The target is a DUF4279 domain-containing protein from Rhizobiaceae.

Target sequence: MAAVLQTIACLRFFGDDLDPDQISKVLGVAATNAYRKGDVMPSGKGKKSVAETGTWQLEADEEFSGELPEQIASLFAALTDDLTVWKDLSARFDGDVLMGLFMAEANEGFSLDPALLGAIAARGLVLEFDVYASEEDDAYYEDDAVTS

Starting minibinder: FRRLKAVEVDDRGHIRLIQAEPGEPGLSDEQVAAILQEALSPLAPGIRVRAHQHPAKESFEDHATPPKR

The predicted pose of the binder on its target:
């Protein structure tokens, strides 16, 4: 079975009064994407939307796709280990680690060791599982040949 | 789209996501989150979890579209 779970990882903060420049300064890195509440955001295909809340996002390098623990660890490698900074941010903003999990097969496995989970929890971050269904085999769908 | 029908977590943090058969009802996002929350809490006390399930689109493309909360 050569199919590989495709993954993305993103550190995010949200808040109505979020100042992305302040977050970048405190964490020591520039955001991959950042918006203040009310900013116009691209939504793909030339469409635009207005940010309903402030956001600061740091996306892990796609080279790590499929190596989720390393991908998540890479987000934190350039950031402060000072938990007082993290607790302050998480007290003021809604912070999470987003995992985009793109199913290649009917079932997929990956690992998140307790140390990594503990580091996320210690920073006050929510761990989000964003699961994308695999591509369907038309043969299965035809066996259940009920047009809805 | 195929929702998950089961989520398995062992005591070392190995996670398996198991999709429902086509046309089979699956778990809600809330159910998936609850399973993960219960299973991961012993490994990392205080961990908080959210979960969302999506159709297959954008499986290859870059993730330029921001993830939704």

All structures and binding effects described here are predicted by computer rather than measured in a laboratory.

## Mutant 1: position 55

Regarding the target, the proline 55 to alanine mutant is predicted to bind as well as the starting design, our first reference. Either residue in this binder loop only grazes target Tyr132 and Ala133, which may explain the tolerance. The reference stands.

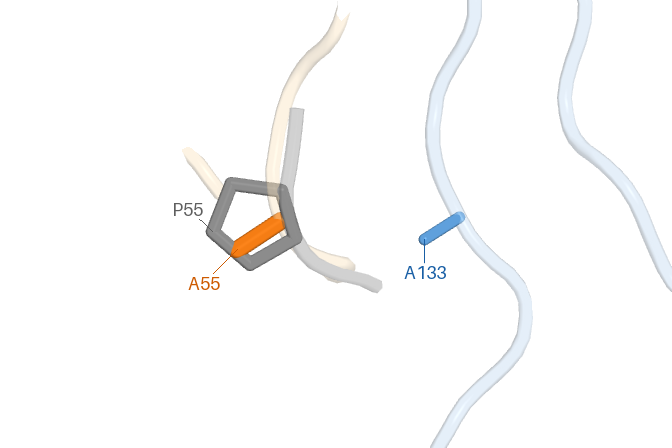
Proline 55 to alanine beside target Ala133, with the old side chain gray, the new one orange and the target blue. Each close-up shows one of several predicted models, with close polar atoms joined by dashes; the text goes by what most predictions agree on, which may be fewer bonds.

## Mutant 2: position 65

Changing threonine 65 to glutamine in the binder is expected to leave affinity intact. Threonine, in the second helix, has no stable contact, whereas the longer glutamine reaches target Met41 and hydrogen-bonds to Ser49. Extra contacts need not pay, and the replacement is not kept.

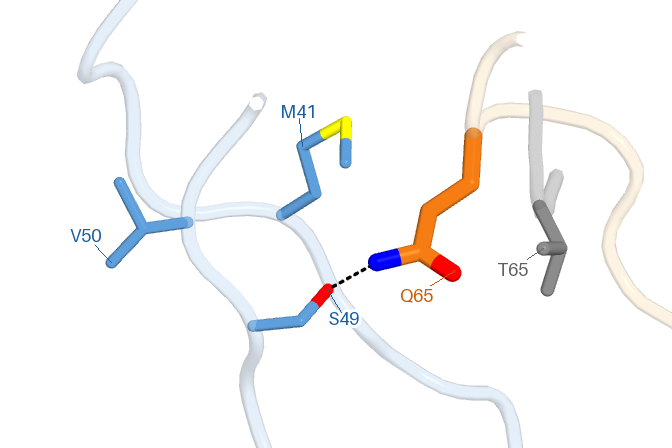
Threonine 65 to glutamine near target Met41, Ser49 and Val50, with the old binder overlaid on the new pose.

## Mutant 3: positions 19, 54, 55 and 66

My read on glutamine 19 to glutamate, histidine 54 to tyrosine, proline 55 to alanine and proline 66 to lysine is a probable gain in predicted affinity. Binder Glu19 keeps its hydrogen bonds to target Ser134 but loses one to the Glu105 backbone. Tyr54 still lies against target Asp130 and Tyr132, without histidine's hydrogen bond to Asp130. Binder Lys66 brushes target Arg12 and Phe14, while Arg16 newly engages target Asn107 and Glu108. No single replacement can take the credit, and all four enter the reference.

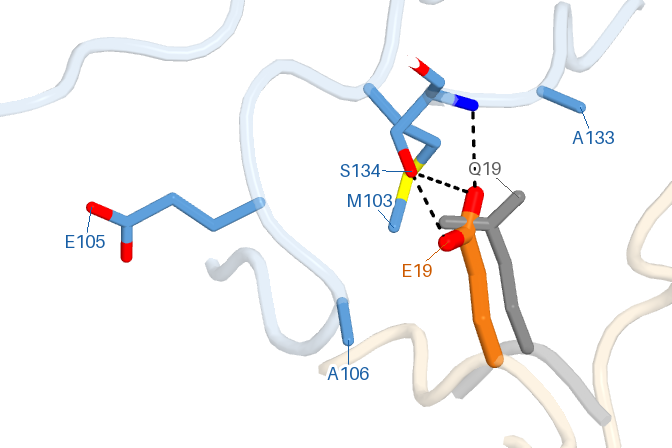
Glutamine 19 to glutamate among target Met103, Glu105, Ala106, Ala133 and Ser134.

## Mutant 4: positions 15, 36, 56 and 64

Carrying isoleucine 15 to leucine, leucine 36 to tryptophan, alanine 56 to serine and alanine 64 to aspartate, the modelled complex appears less stable than the reference. Binder Leu15 and Trp36 retain their predecessors' hydrophobic partners, including target Phe129, but Asp64 loses a backbone hydrogen bond to target Arg12. That loss, or a poorer fit around Phe129, could be responsible. The set is dropped.

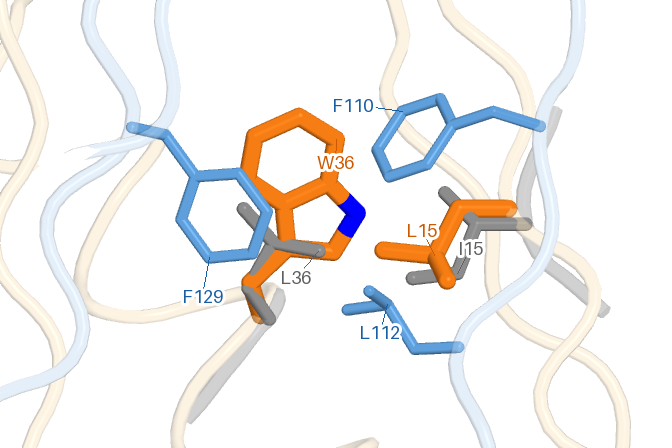
Isoleucine 15 to leucine and leucine 36 to tryptophan beside target Phe110, Leu112 and Phe129.

## Mutant 5: positions 57, 62 and 65

Given lysine 57 to aspartate, aspartate 62 to leucine and threonine 65 to glutamine, the binder is predicted to hold the target better. Leu62 rests against target Ser43, where aspartate had no lasting contact, and Gln65 skims target Met41 and Pro42. Binder Asp57 makes no regular contact. The second helix may be better seated, though Gln65 alone did nothing for the starting design. This mutant becomes the reference.

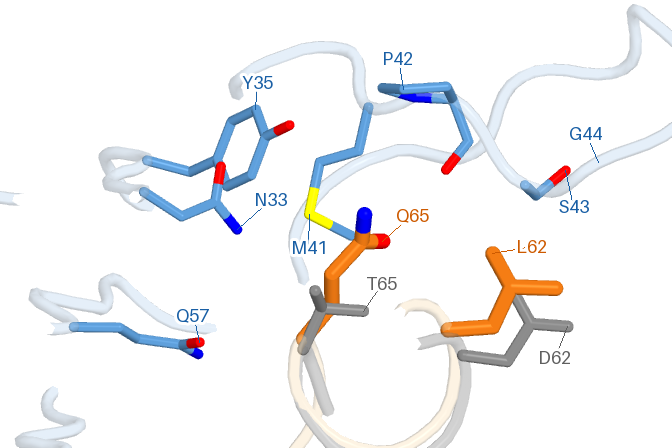
Threonine 65 to glutamine and aspartate 62 to leucine near target Tyr35, Met41, Pro42, Ser43 and Gln57.

## Mutant 6: positions 1, 4, 40 and 56

Consider phenylalanine 1 to isoleucine, leucine 4 to glutamate, leucine 40 to alanine and alanine 56 to glycine, which together worsen predicted binding. All four give up packing, against target Ala133, Val131, Phe129 and Glu135 respectively. Binder Ile15 also loses target Phe129, so a depleted hydrophobic cluster is a plausible cause. None is kept.

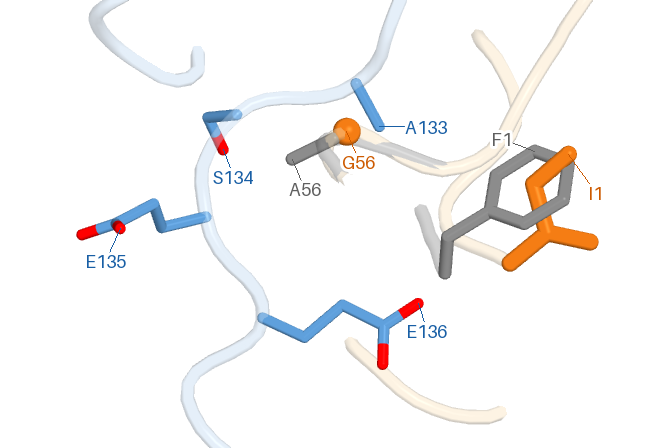
Alanine 56 to glycine and phenylalanine 1 to isoleucine near target Ala133, Ser134, Glu135 and Glu136.

## Mutant 7: position 18

The isoleucine 18 to leucine mutant is predicted to be as good a binder as the reference, which stays. Both isomers make only glancing contact with target Ala106 and Asn107. Binder Lys68 loses its salt bridges to target Glu128 and Asp130, suggesting that these matter little.

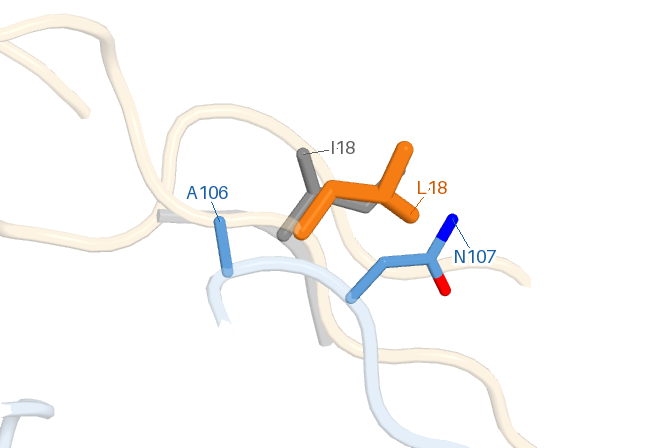
Isoleucine 18 to leucine beside target Ala106 and Asn107.

## Mutant 8: positions 17, 50 and 54

Changing leucine 17 to serine, arginine 50 to leucine and tyrosine 54 to phenylalanine is expected to lower affinity sharply. Small, polar Ser17 loses leucine's packing against target Phe110 and Val131, along with the backbone pairing to Glu108. Uncharged Leu50 forfeits salt bridges to target Asp96 and Glu128. Binder Phe54 keeps tyrosine's contacts, so the other two are likelier causes. The reference is unchanged.

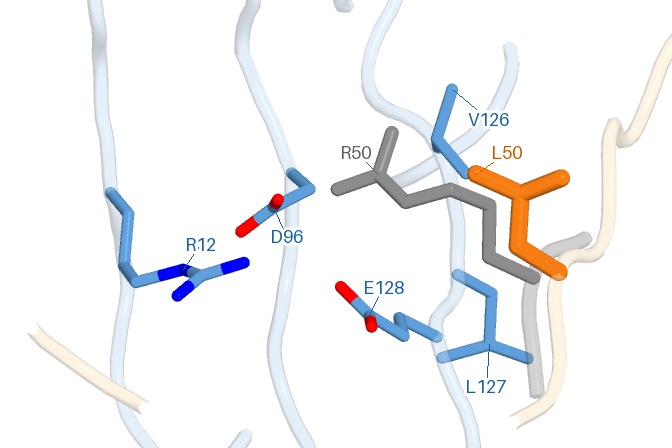
Arginine 50 to leucine among target Arg12, Asp96, Val126, Leu127 and Glu128.

## Mutant 9: position 17

For leucine 17 to isoleucine, the prediction is probably no real difference. This binder strand residue loses target Val131 but still contacts Met103 and Phe110 and pairs with the Glu108 backbone. Hydrophobic bulk seems to matter more here than exact shape. The reference keeps leucine.

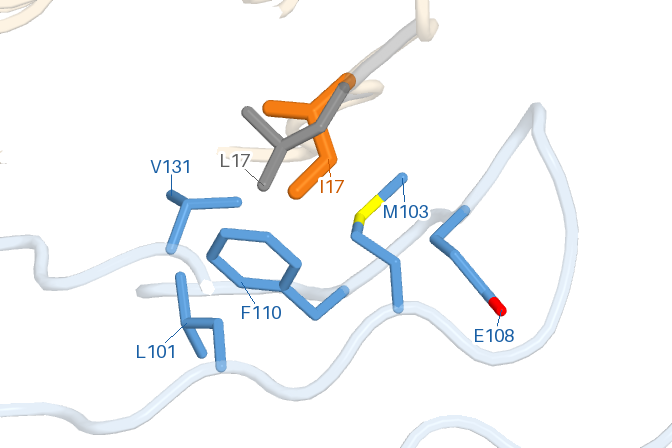
Leucine 17 to isoleucine among target Leu101, Met103, Glu108, Phe110 and Val131.

## Mutant 10: positions 2, 14, 17 and 43

With arginine 2 to aspartate, histidine 14 to methionine, leucine 17 to asparagine and leucine 43 to methionine, the modelled complex appears far less stable than the reference. The binder shifts, and Asn17 loses both the hydrophobic packing and the backbone pairing of leucine. Asp2 leaves target Glu136, Met14 trades target Ser111 for Phe110, and Met43 keeps its partners. Polarity at binder position 17 is again a suspect, and the set is discarded.

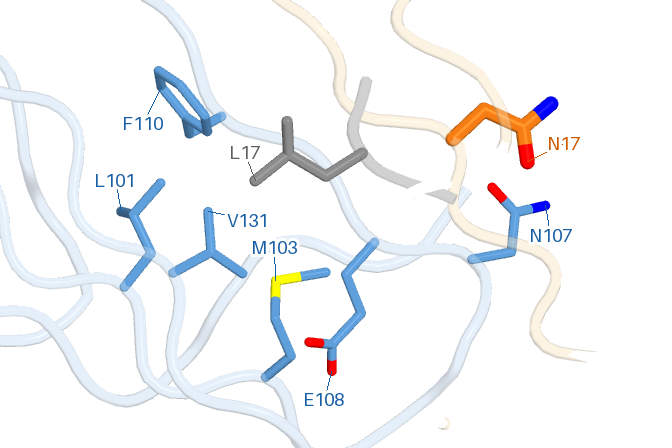
Leucine 17 to asparagine near target Met103, Asn107, Glu108, Phe110 and Val131.

## Mutant 11: positions 46, 55 and 66

If the binder receives glycine 46 to alanine, alanine 55 to leucine and lysine 66 to glutamine, it is predicted to bind no differently. The first two loop positions remain peripheral. Position 66 hydrogen-bonds to target Arg12 through its backbone, which glutamine supplies equally well. The reference stands.

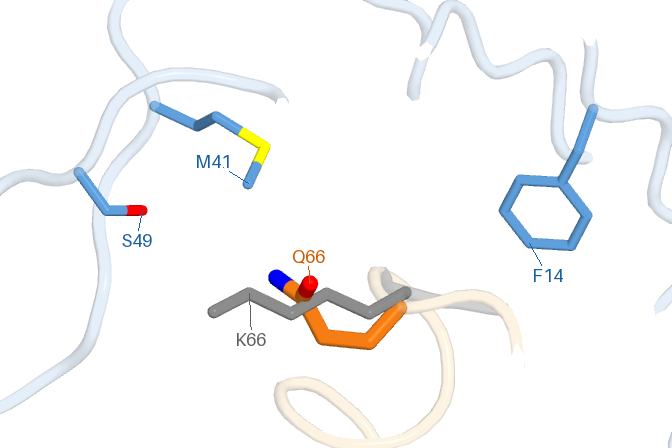
Lysine 66 to glutamine near target Phe14, Met41 and Ser49.

## Mutant 12: position 1

Consider phenylalanine 1 to proline, which improves predicted binding. The phenylalanine at the binder's tip lies against target Ala133, whereas proline has no persistent contact, so the contacts do not explain the gain. Pro1 joins the reference.

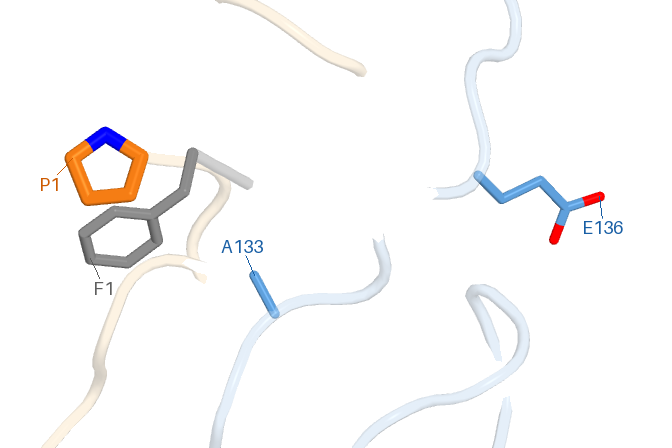
Phenylalanine 1 to proline near target Ala133 and Glu136.

## Mutant 13: positions 15, 19, 43 and 60

The mutant combining isoleucine 15 to aspartate, glutamate 19 to methionine, leucine 43 to asparagine and phenylalanine 60 to asparagine is predicted to be a far worse binder than the reference. The binder moves, and three hydrophobic anchors vanish: Ile15 against target Phe110, Leu112 and Phe129; Leu43 against target Pro114 and Leu117; and Phe60 against target Ile8, Leu98, Gly100, Phe102 and Tyr132. Polar side chains presumably suit these oily patches poorly. Met19 also loses the hydrogen bonds to target Ala106 and Ser134. Nothing is kept.

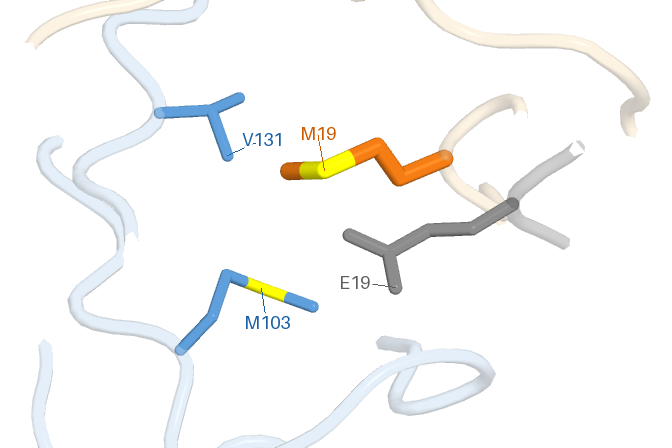
Glutamate 19 to methionine near target Met103 and Val131, with the old binder overlaid on the new pose.

## Mutant 14: position 62

Changing leucine 62 to valine in the binder is expected to preserve affinity. The shorter valine no longer reaches target Ser43 and Gly44, so that packing seems dispensable and may not explain the gain in mutant 5. The reference keeps leucine.

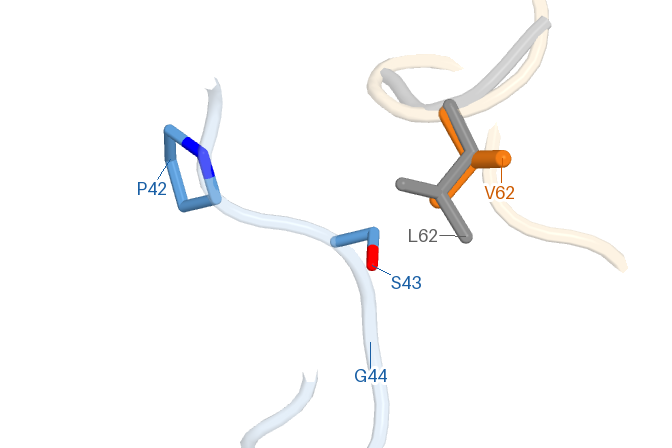
Leucine 62 to valine beside target Pro42, Ser43 and Gly44.

## Mutant 15: positions 19, 40 and 55

My read on glutamate 19 to histidine, leucine 40 to alanine and alanine 55 to leucine is a large loss in predicted affinity. Binder His19 keeps most contacts but drops the hydrogen bond to the target's Ser134 side chain. As in mutant 6, binder positions 40 and 15 both lose target Phe129. Leu55 was tolerated earlier, which points toward the other two replacements. The set is dropped.

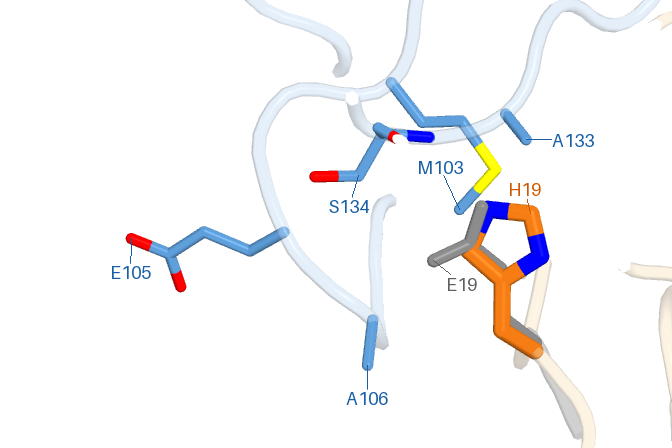
Glutamate 19 to histidine among target Met103, Glu105, Ala106, Ala133 and Ser134.

## Mutant 16: positions 43, 56 and 58

Carrying leucine 43 to alanine, alanine 56 to histidine and glutamate 58 to methionine, the modelled complex appears less stable than the reference. Binder His56 gains a hydrogen bond to the target's Ala133 backbone, and Met58 settles against target Tyr132. Ala43, however, loses target Leu117 and only grazes Pro114, which may outweigh those additions. The reference is retained.

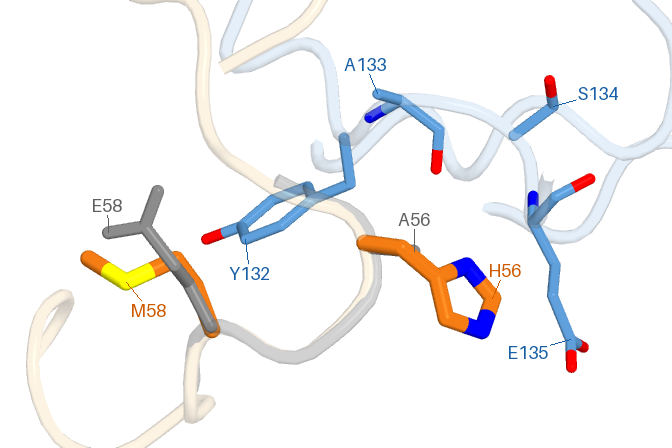
Alanine 56 to histidine and glutamate 58 to methionine beside target Tyr132, Ala133, Ser134 and Glu135.

## What the target asks of a binder

The best design is mutant 12, which includes the replacements from mutants 3 and 5 and is predicted to bind far better than the start.

Final sequence: PRRLKAVEVDDRGHIRLIEAEPGEPGLSDEQVAAILQEALSPLAPGIRVRAHQYAADESFELHAQKPKR

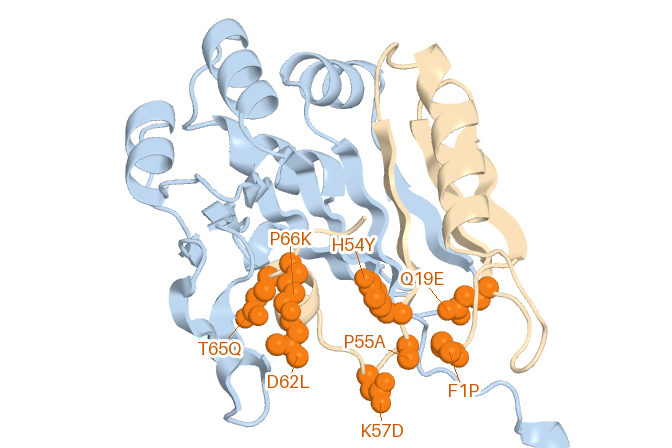
The final complex, with the target pale blue, the binder pale orange and side chains that differ from the start as orange spheres.

The predictions favor two binder strands paired with the target's backbone: positions 13 to 19 along target Ala106 to Leu112, and positions 48 to 54 along target Leu127 to Ala133. They favor substantial hydrophobic side chains on the binder: Ile15 and Leu40 against target Phe129, leucine or isoleucine at 17 against target Met103 and Phe110, Leu43 against target Pro114 and Leu117, and Phe60 against target Leu98 and Phe102.

Among polar contacts, they favor binder Arg50 facing target Asp96 and Glu128, and glutamate or glutamine at 19 to hydrogen-bond with target Ser134. Proline is preferred to phenylalanine at binder position 1, while 18, 46, 55, 62 and 66 tolerate the alternatives tried in isolation or in neutral combinations.

The predictions disfavor shrinking the hydrophobic anchors or making them polar, although every loss comes from combined replacements, so each position's importance remains an inference.